Editing a nanobody against a DUF2914 protein

Target, a DUF2914 domain-containing protein from Acetobacteraceae: MQPKLRTARMTVYLADGEPSFTEECHVRLNPSTNGLEVIYTDHNGQEVAYQGAERGPGHWRLRCPQNGGEASLHAFPGSLIYEGWWVECGIEGMWRIAIDAESE

Starting nanobody, numbered sequentially along the chain: QVKLEESGGGLVQAGRSLRLSCAASEHLSRIILMGWFRQAPGKERESVAVISRSGSSTSYADSVKGRFTISRDNAKKTLYLQMNSLKPEDTAVYYCAAKVWGSSGPWSWGQGTQVTVSS

Predicted starting complex, target first:
Amino acid sequence: MQPKLRTARMTVYLADGEPSFTEECHVRLNPSTNGLEVIYTDHNGQEVAYQGAERGPGHWRLRCPQNGGEASLHAFPGSLIYEGWWVECGIEGMWRIAIDAESE
Amino acid sequence: QVKLEESGGGLVQAGRSLRLSCAASEHLSRIILMGWFRQAPGKERESVAVISRSGSSTSYADSVKGRFTISRDNAKKTLYLQMNSLKPEDTAVYYCAAKVWGSSGPWSWGQGTQVTVSS
């Protein structure tokens, strides 16, 4: 079964009340492995991916090979909203990924 | 791609002041930290001062606390380093730097500006 690539919006929350920002990303959920990928283009035009396996129902632990980042995401069954934490280069925060509702 | 351009360096007498400026290019939305680093001849590059994206949080190297002030002007997208009570030990190339969330690399760097403090 081929994984579906979904357009989404990711909101990145920083510590200490710093302003959040929102960017487009793409999410792929592999139905055969229940693996999750969050894919986006960085400021240099390079593709970056956070990816990993489900660690329990609706809970993923992710790694980013390109920058050594680690993250988590979780979602209720059937939800288009994933939320969790991230850590990159000693800086930590939270993130929320909202998968766009499919049109036809 | 973030491009950083420093200005304001030069030759100055000990005890005097300089203000460094750094103009950032158009990709500021993902910058989470900005800072000033310096590299003296024969030494490793070291952190001087770092400021958060909003400007609300700062940190300084012990050697410059109370003398240097980092700040930013969000409207002009410019980072500043006010350097007071300069000492010959502050002689170095000063680099503007930005930490961008989610990038494949660590810091983005400017070309550097020379600061020389004479006794």

All structures and binding effects here are predictions rather than measurements, and they may be mistaken.

1. Q: The starting nanobody is the first template, the design to beat. What do R30E, S52G and S103Q do to it? R30 lies against target F21 and E23 and hydrogen-bonds to T41's backbone, S52 bonds to target E18, and S103's backbone bonds to target N67.

A: The variant underperforms in silico and is dropped. It has no reliable pose, so new contacts are unknown. A glutamate facing target E23 may be repelled, but any of the edits could contribute.

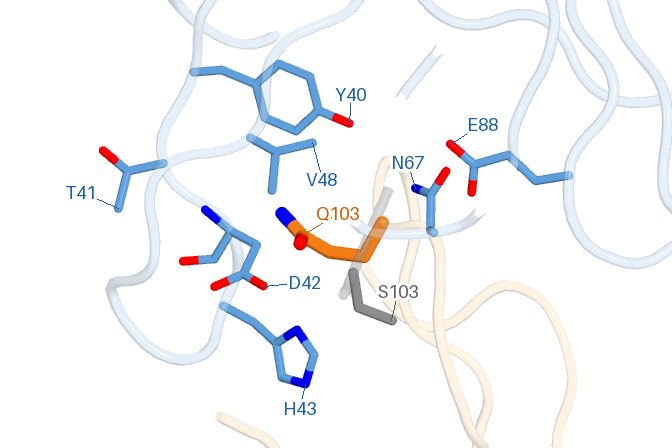
S103Q overlaid on the earlier pose near target D42, H43 and N67, with the old side chain gray, the new one orange and target residues blue. Only one of the repeated predictions is pictured each time, with dashes for its possible hydrogen bonds; the description keeps to bonds found in a majority of the models.

2. Q: What about R30Y, V100P and G102Y? R30 meets target F21 and E23. In CDR3, V100 touches target H43, and G102's backbone hydrogen-bonds to target Y40 and E88.

A: The modelled interaction gets weaker, and the template stays. The placement is uncertain. Proline restricts the backbone and tyrosine needs far more room than glycine, so either might distort CDR3.

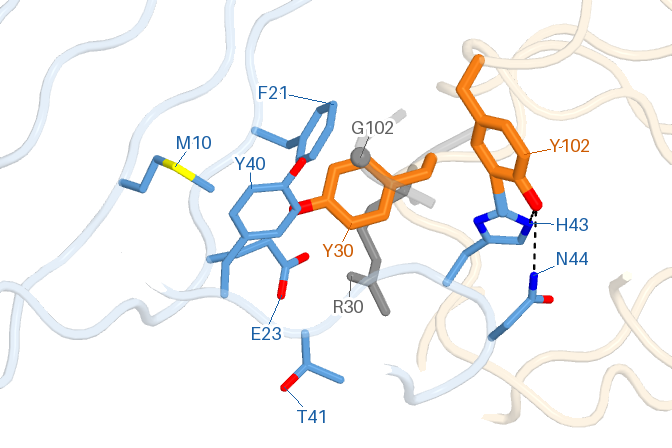
R30Y and G102Y near target F21, E23 and Y40.

3. Q: How does R30E fare with S52R? The original residues meet target F21 and E23, and target E18, respectively.

A: The pair is predicted to weaken binding and is discarded. No dependable pose emerges. Arginine could in principle pair with E18, but any such benefit fails to show alongside R30E.

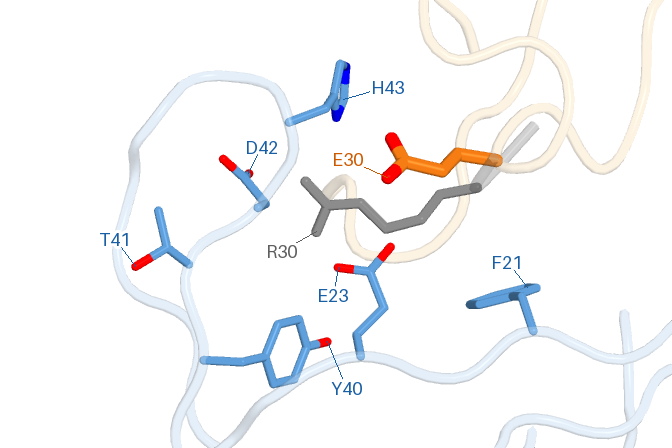
R30E overlaid on the earlier pose near target F21, E23 and T41.

4. Q: CDR3's K99 rests against target C89 and I91. What does K99R do?

A: Predicted binding is about unchanged, so K99 stays. Arginine keeps the I91 contact, leaves C89 and forms a salt bridge with target E88. The gain and loss may cancel.

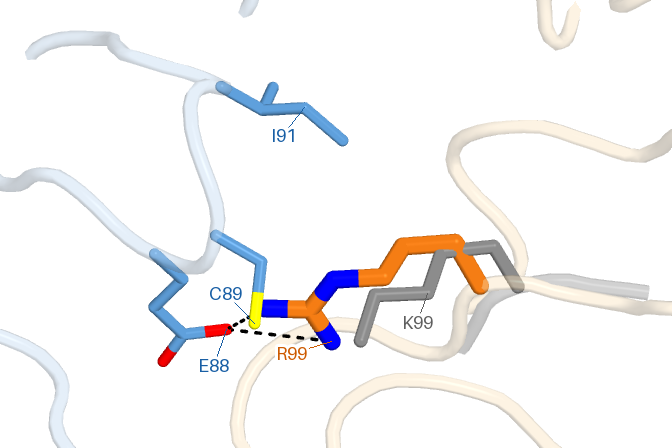
K99R beside target E88, C89 and I91.

5. Q: What if K99R comes with G102K? K99 touches target C89 and I91, while G102's backbone bonds to target Y40 and E88.

A: This is predicted to diminish binding and is not kept. The pose is unresolved. Since K99R alone is neutral, suspicion falls on G102K, which adds a long side chain where the backbone approaches the target closely.

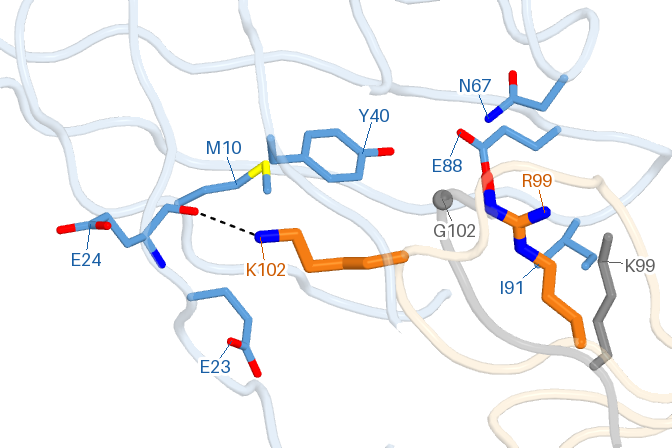
G102K and K99R near target Y40, E88 and I91.

6. Q: What does R30D do alone, replacing the CDR1 arginine that contacts target F21, E23 and T41?

A: It underperforms in silico, leaving the template unchanged. No trustworthy pose results. Aspartate is probably too short to cover F21, and its charge is likely unwelcome beside E23.

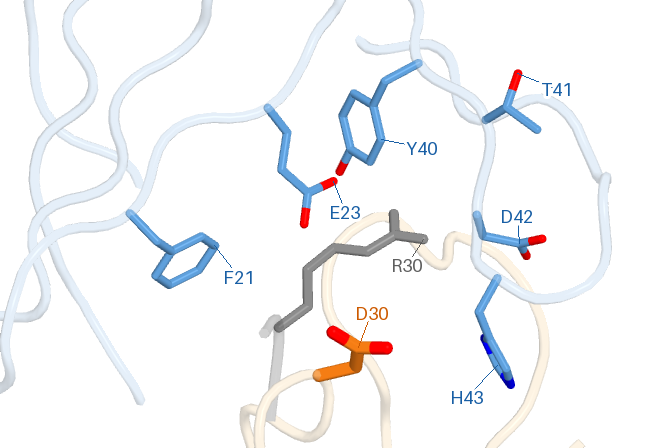
R30D near target F21, E23 and T41.

7. Q: CDR2's R53 only grazes target L14 and the stretch from E18 to F21. What follows from R53H?

A: The modelled interaction gets stronger, and H53 enters the template. Histidine settles against target E18, perhaps because a compact ring fits better than a flexible chain. The gain comes even though binder S29 and R30 lose hydrogen bonds to target E23 and T41, and binder I32 leaves target L14.

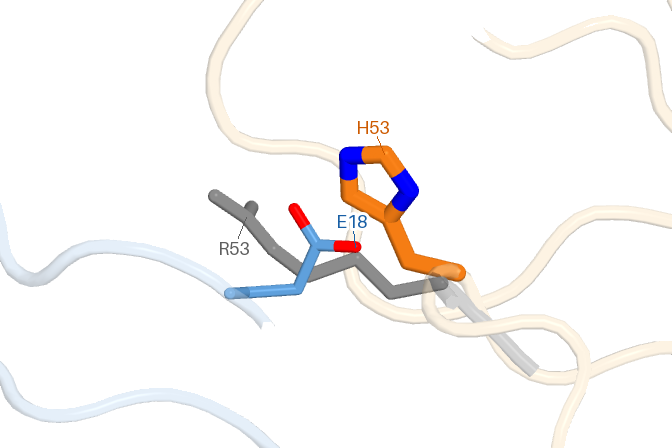
R53H beside target E18, with the old binder overlaid on the new pose.

8. Q: S108, late in CDR3, has no lasting contact with the target. What does S108D do?

A: The variant outperforms in silico and becomes the template. D108 hydrogen-bonds to target H43, and binder Q1 gains a backbone bond to target N44. A carboxylate is a good hydrogen-bond acceptor, which probably suits this polar loop.

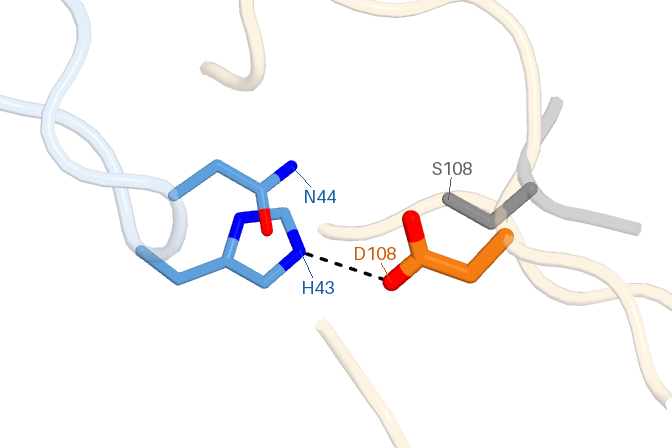
S108D beside target H43 and N44.

9. Q: How do R30N, L33I and S54F fare together? R30 now touches target F21 and forms a salt bridge with E23, L33 touches target I91, and S54 has no stable partner.

A: They are predicted to weaken binding greatly and are dropped. Without a credible pose, the cause is unclear. Losing the salt bridge, altering the branching at 33 and adding bulk at 54 could each matter.

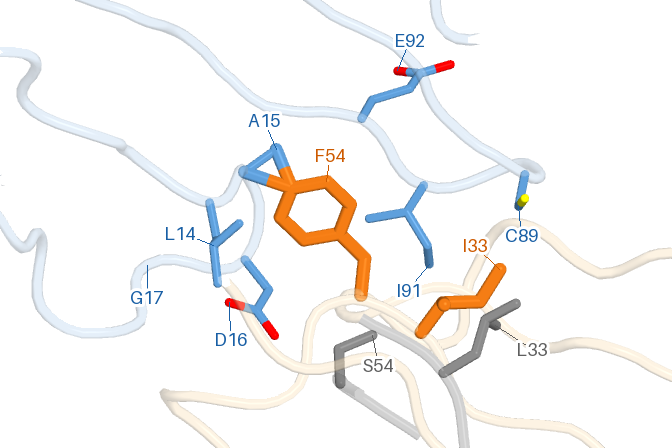
S54F and L33I near target L14, D16, C89 and I91.

10. Q: What about S52L with S103G? S52 now just brushes target I91, and S103 bonds through its backbone to target N67.

A: The modelled interaction gets weaker, so both serines stay. L52 rests on I91 and G103 keeps the N67 bond, while binder Q1 loses its bond to target N44. These contacts explain little, although glycine might loosen CDR3.

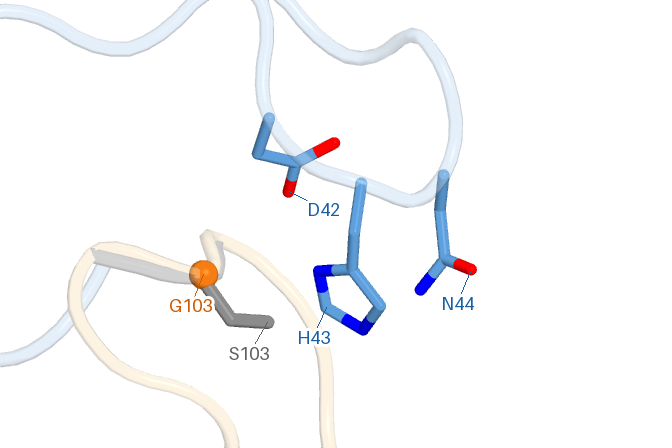
S103G near target D42, H43 and N44.

11. Q: CDR3's W101 sits among target M10, V12, F21, Y40, W86 and W95. What does W101F do?

A: It underperforms in silico by a wide margin, and tryptophan stays. Phenylalanine touches target V12, F21, W86 and E88 but no longer reaches M10, Y40 or W95. The smaller ring probably underfills this hydrophobic pocket, and added contacts from binder S104 and D108 do not compensate.

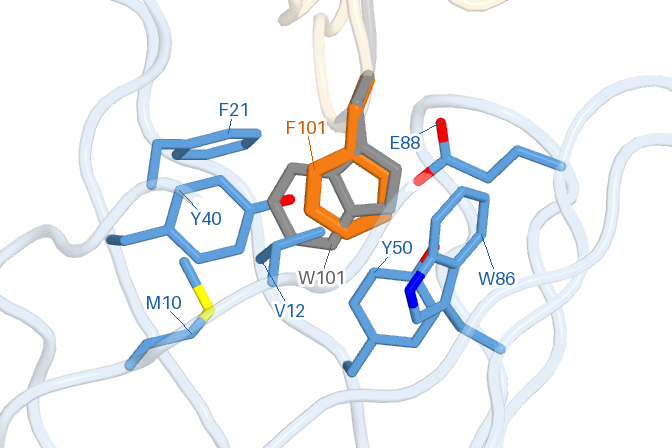
W101F among target M10, V12, F21, Y40 and W86.

12. Q: What happens with K99M, W101K and D108N? K99 touches target C89, W101 fills the pocket, and D108 bonds to target H43.

A: The variant is predicted to diminish binding sharply and is set aside. Its pose is uncertain. Putting a charge in the hydrophobic pocket is the likeliest cause, though the other edits are not tested separately.

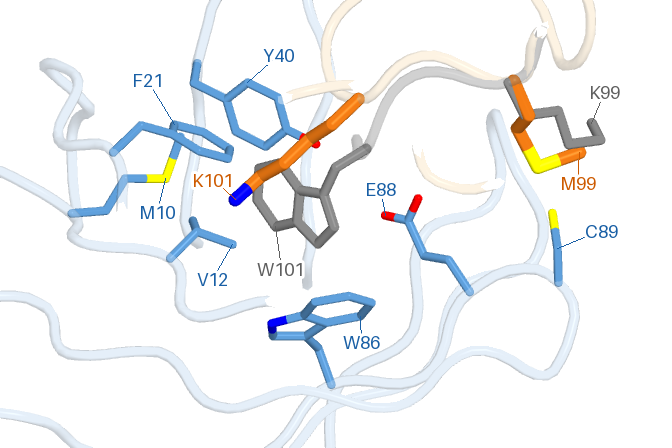
W101K and K99M overlaid on the earlier pose near target F21, W86 and C89.

13. Q: CDR1's S29 no longer has a steady target contact. What does S29L do?

A: It performs about the same in silico, so S29 remains. Leucine only skims target F21, probably burying too little surface to matter.

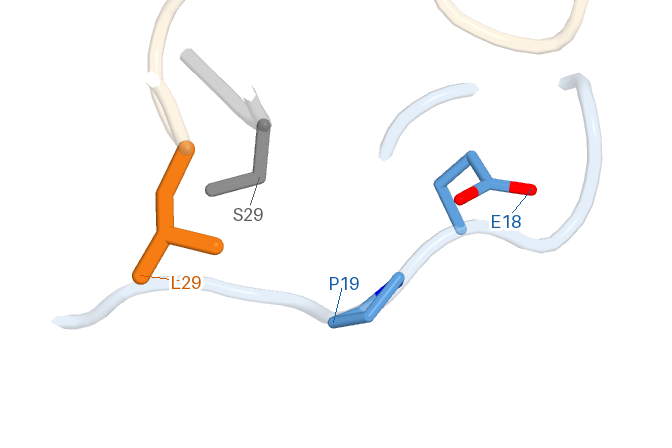
S29L near target E18 and P19.

14. Q: What does K99R do alongside V100L? K99 touches target C89, and V100 touches target H43.

A: The pair is predicted to strengthen binding and joins the template. Both positions keep their partners, binder L33 gains target C89, and binder Q1 loses its backbone bond to target N44. Leucine may fit H43 better, but K99R was neutral only on an earlier template, so the credit cannot be assigned.

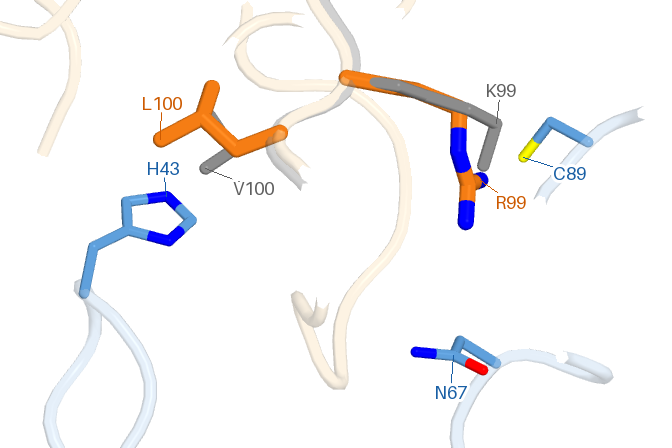
V100L and K99R beside target H43 and C89.

15. Q: How do L100Y and W101E fare? L100 lies against target H43, and W101 occupies the pocket, now also touching target E88.

A: The modelled interaction gets much weaker, and neither edit is kept. No convincing pose is found. Glutamate would remove the large ring and put an acid near E88, a plausible cause that obscures any effect of Y100.

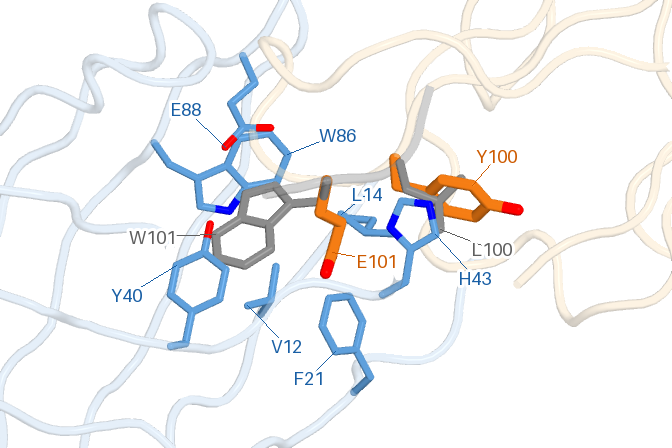
W101E and L100Y overlaid on the earlier pose near target F21, H43, W86 and E88.

16. Q: What about L28T, I32L and H53R? L28 has no regular partner, I32 touches target E88, C89 and I91, and H53 rests on and hydrogen-bonds to target E18.

A: Predicted binding holds roughly level, and the template stays. T28 remains unengaged, and L32 trades target C89 for W86. R53 contacts target L14 and E18 and forms a salt bridge with D16, while binder R30 stops lying against target E23. These shifts may offset one another.

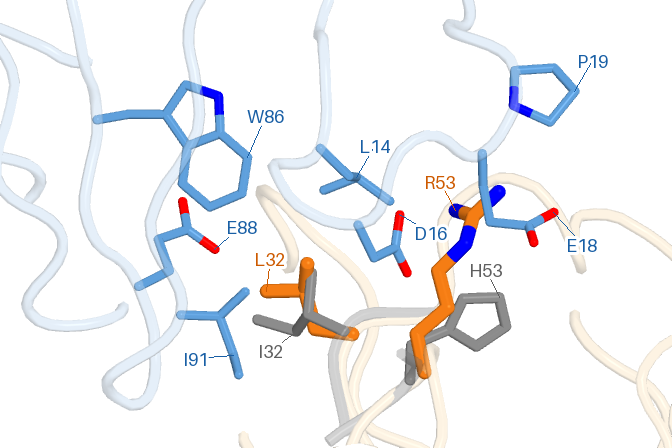
I32L and H53R near target L14, D16, E18, W86 and I91.

17. Q: What if I32L comes with R30M and S104A? I32 touches target E88, C89 and I91. R30 meets target F21 and salt-bridges to E23. S104 touches target Q66 and bonds to D42 through both backbone and side chain.

A: The set is predicted to boost binding and becomes the template. M30 keeps F21, and L32 contacts target W86, E88 and I91. A104 retains the backbone bond and touches target Q46 and Q66, while binder D108 gains a bond to target N44. Better nonpolar fit may outweigh the lost polar bonds, though no single edit can take the credit.

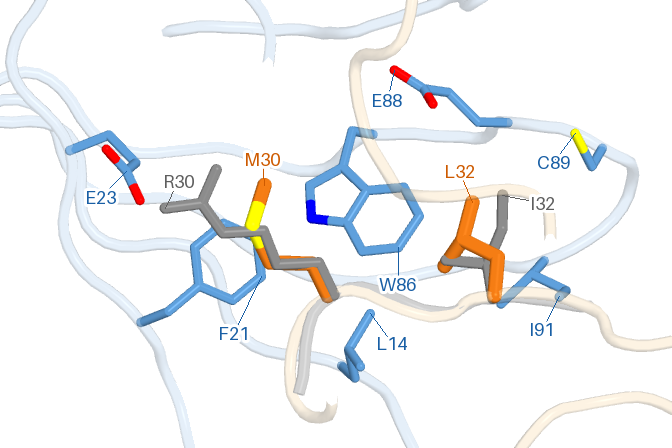
I32L and R30M near target F21, E23, W86 and I91.

18. Q: Binder D108 now lies against target H43 and hydrogen-bonds to H43 and N44. What does D108S do?

A: The reversal underperforms in silico, so aspartate stays. Serine makes no persistent contact, presumably because it lacks the reach and charge to engage this loop.

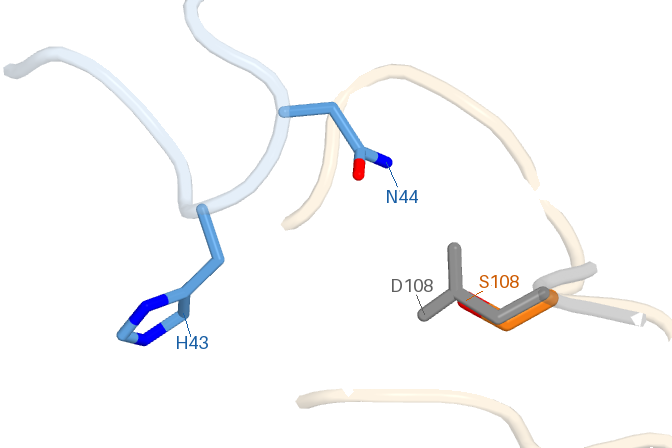
D108S beside target H43 and N44.

19. Q: How do L33A, L100V and S103M fare? L33 covers target C89 and I91, L100 touches target H43, and S103's backbone bonds to target N67.

A: They are predicted to weaken binding markedly and are discarded. A33 loses its contacts, while V100 still touches H43. M103 keeps the N67 bond and adds target D42 and H43. Binder M30 gains target V12 and L14, and binder R99 forms a salt bridge with target E88. Uncovering C89 and I91 may outweigh all this, but the edits are not separated.

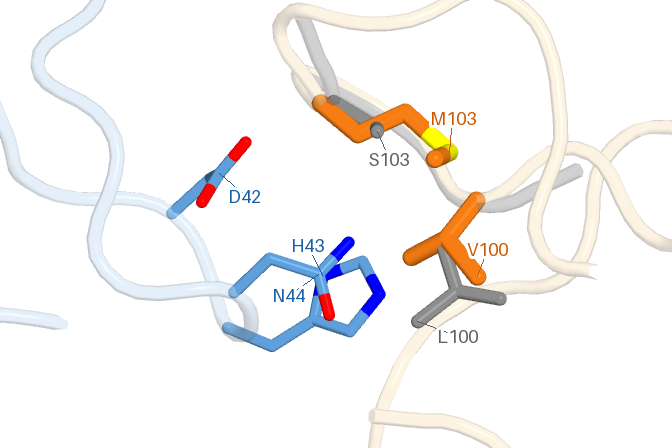
S103M and L100V near target D42, H43 and N44.

The best design is variant 17, carrying R30M, I32L, R53H, K99R, V100L, S104A and S108D. It far outperforms the start in silico, and its predicted interface is moderately confident.

Final sequence: QVKLEESGGGLVQAGRSLRLSCAASEHLSMILLMGWFRQAPGKERESVAVISHSGSSTSYADSVKGRFTISRDNAKKTLYLQMNSLKPEDTAVYYCAARLWGSAGPWDWGQGTQVTVSS

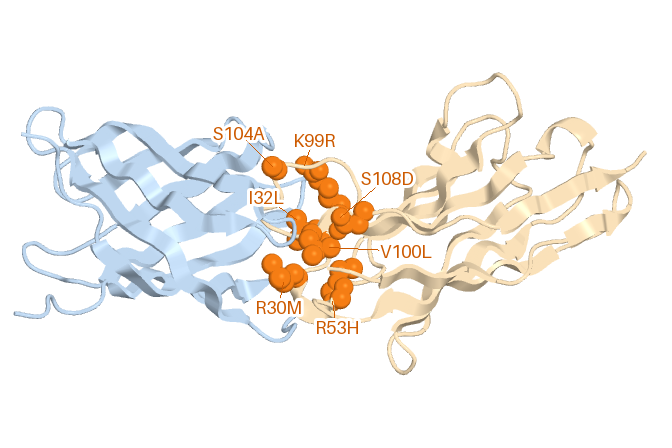
The final complex, with the target pale blue, the binder pale orange and side chains that differ from the start as orange spheres.

The predictions favor, above all, tryptophan at binder position 101, filling the target pocket of M10, V12, F21, Y40, W86 and W95. Next to it, binder residues 102 to 104 make backbone hydrogen bonds to target Y40, E88, N67 and D42, and the best design keeps them small. Aspartate at 108 is favored for target H43 and N44, and histidine at 53 for target E18.

With less certainty, because the edits came in groups, the predictions favor nonpolar side chains around this core: binder M30 against target F21, L32 and L33 over the target's W86 to I91 stretch, and L100 against target H43. Position 99 accepts lysine or arginine.

They disfavor a smaller or charged residue at 101, an acid at 30, and probably bulk at 102 or a shortened side chain at 33. A new salt bridge on this acidic surface does not by itself ensure stronger predicted binding.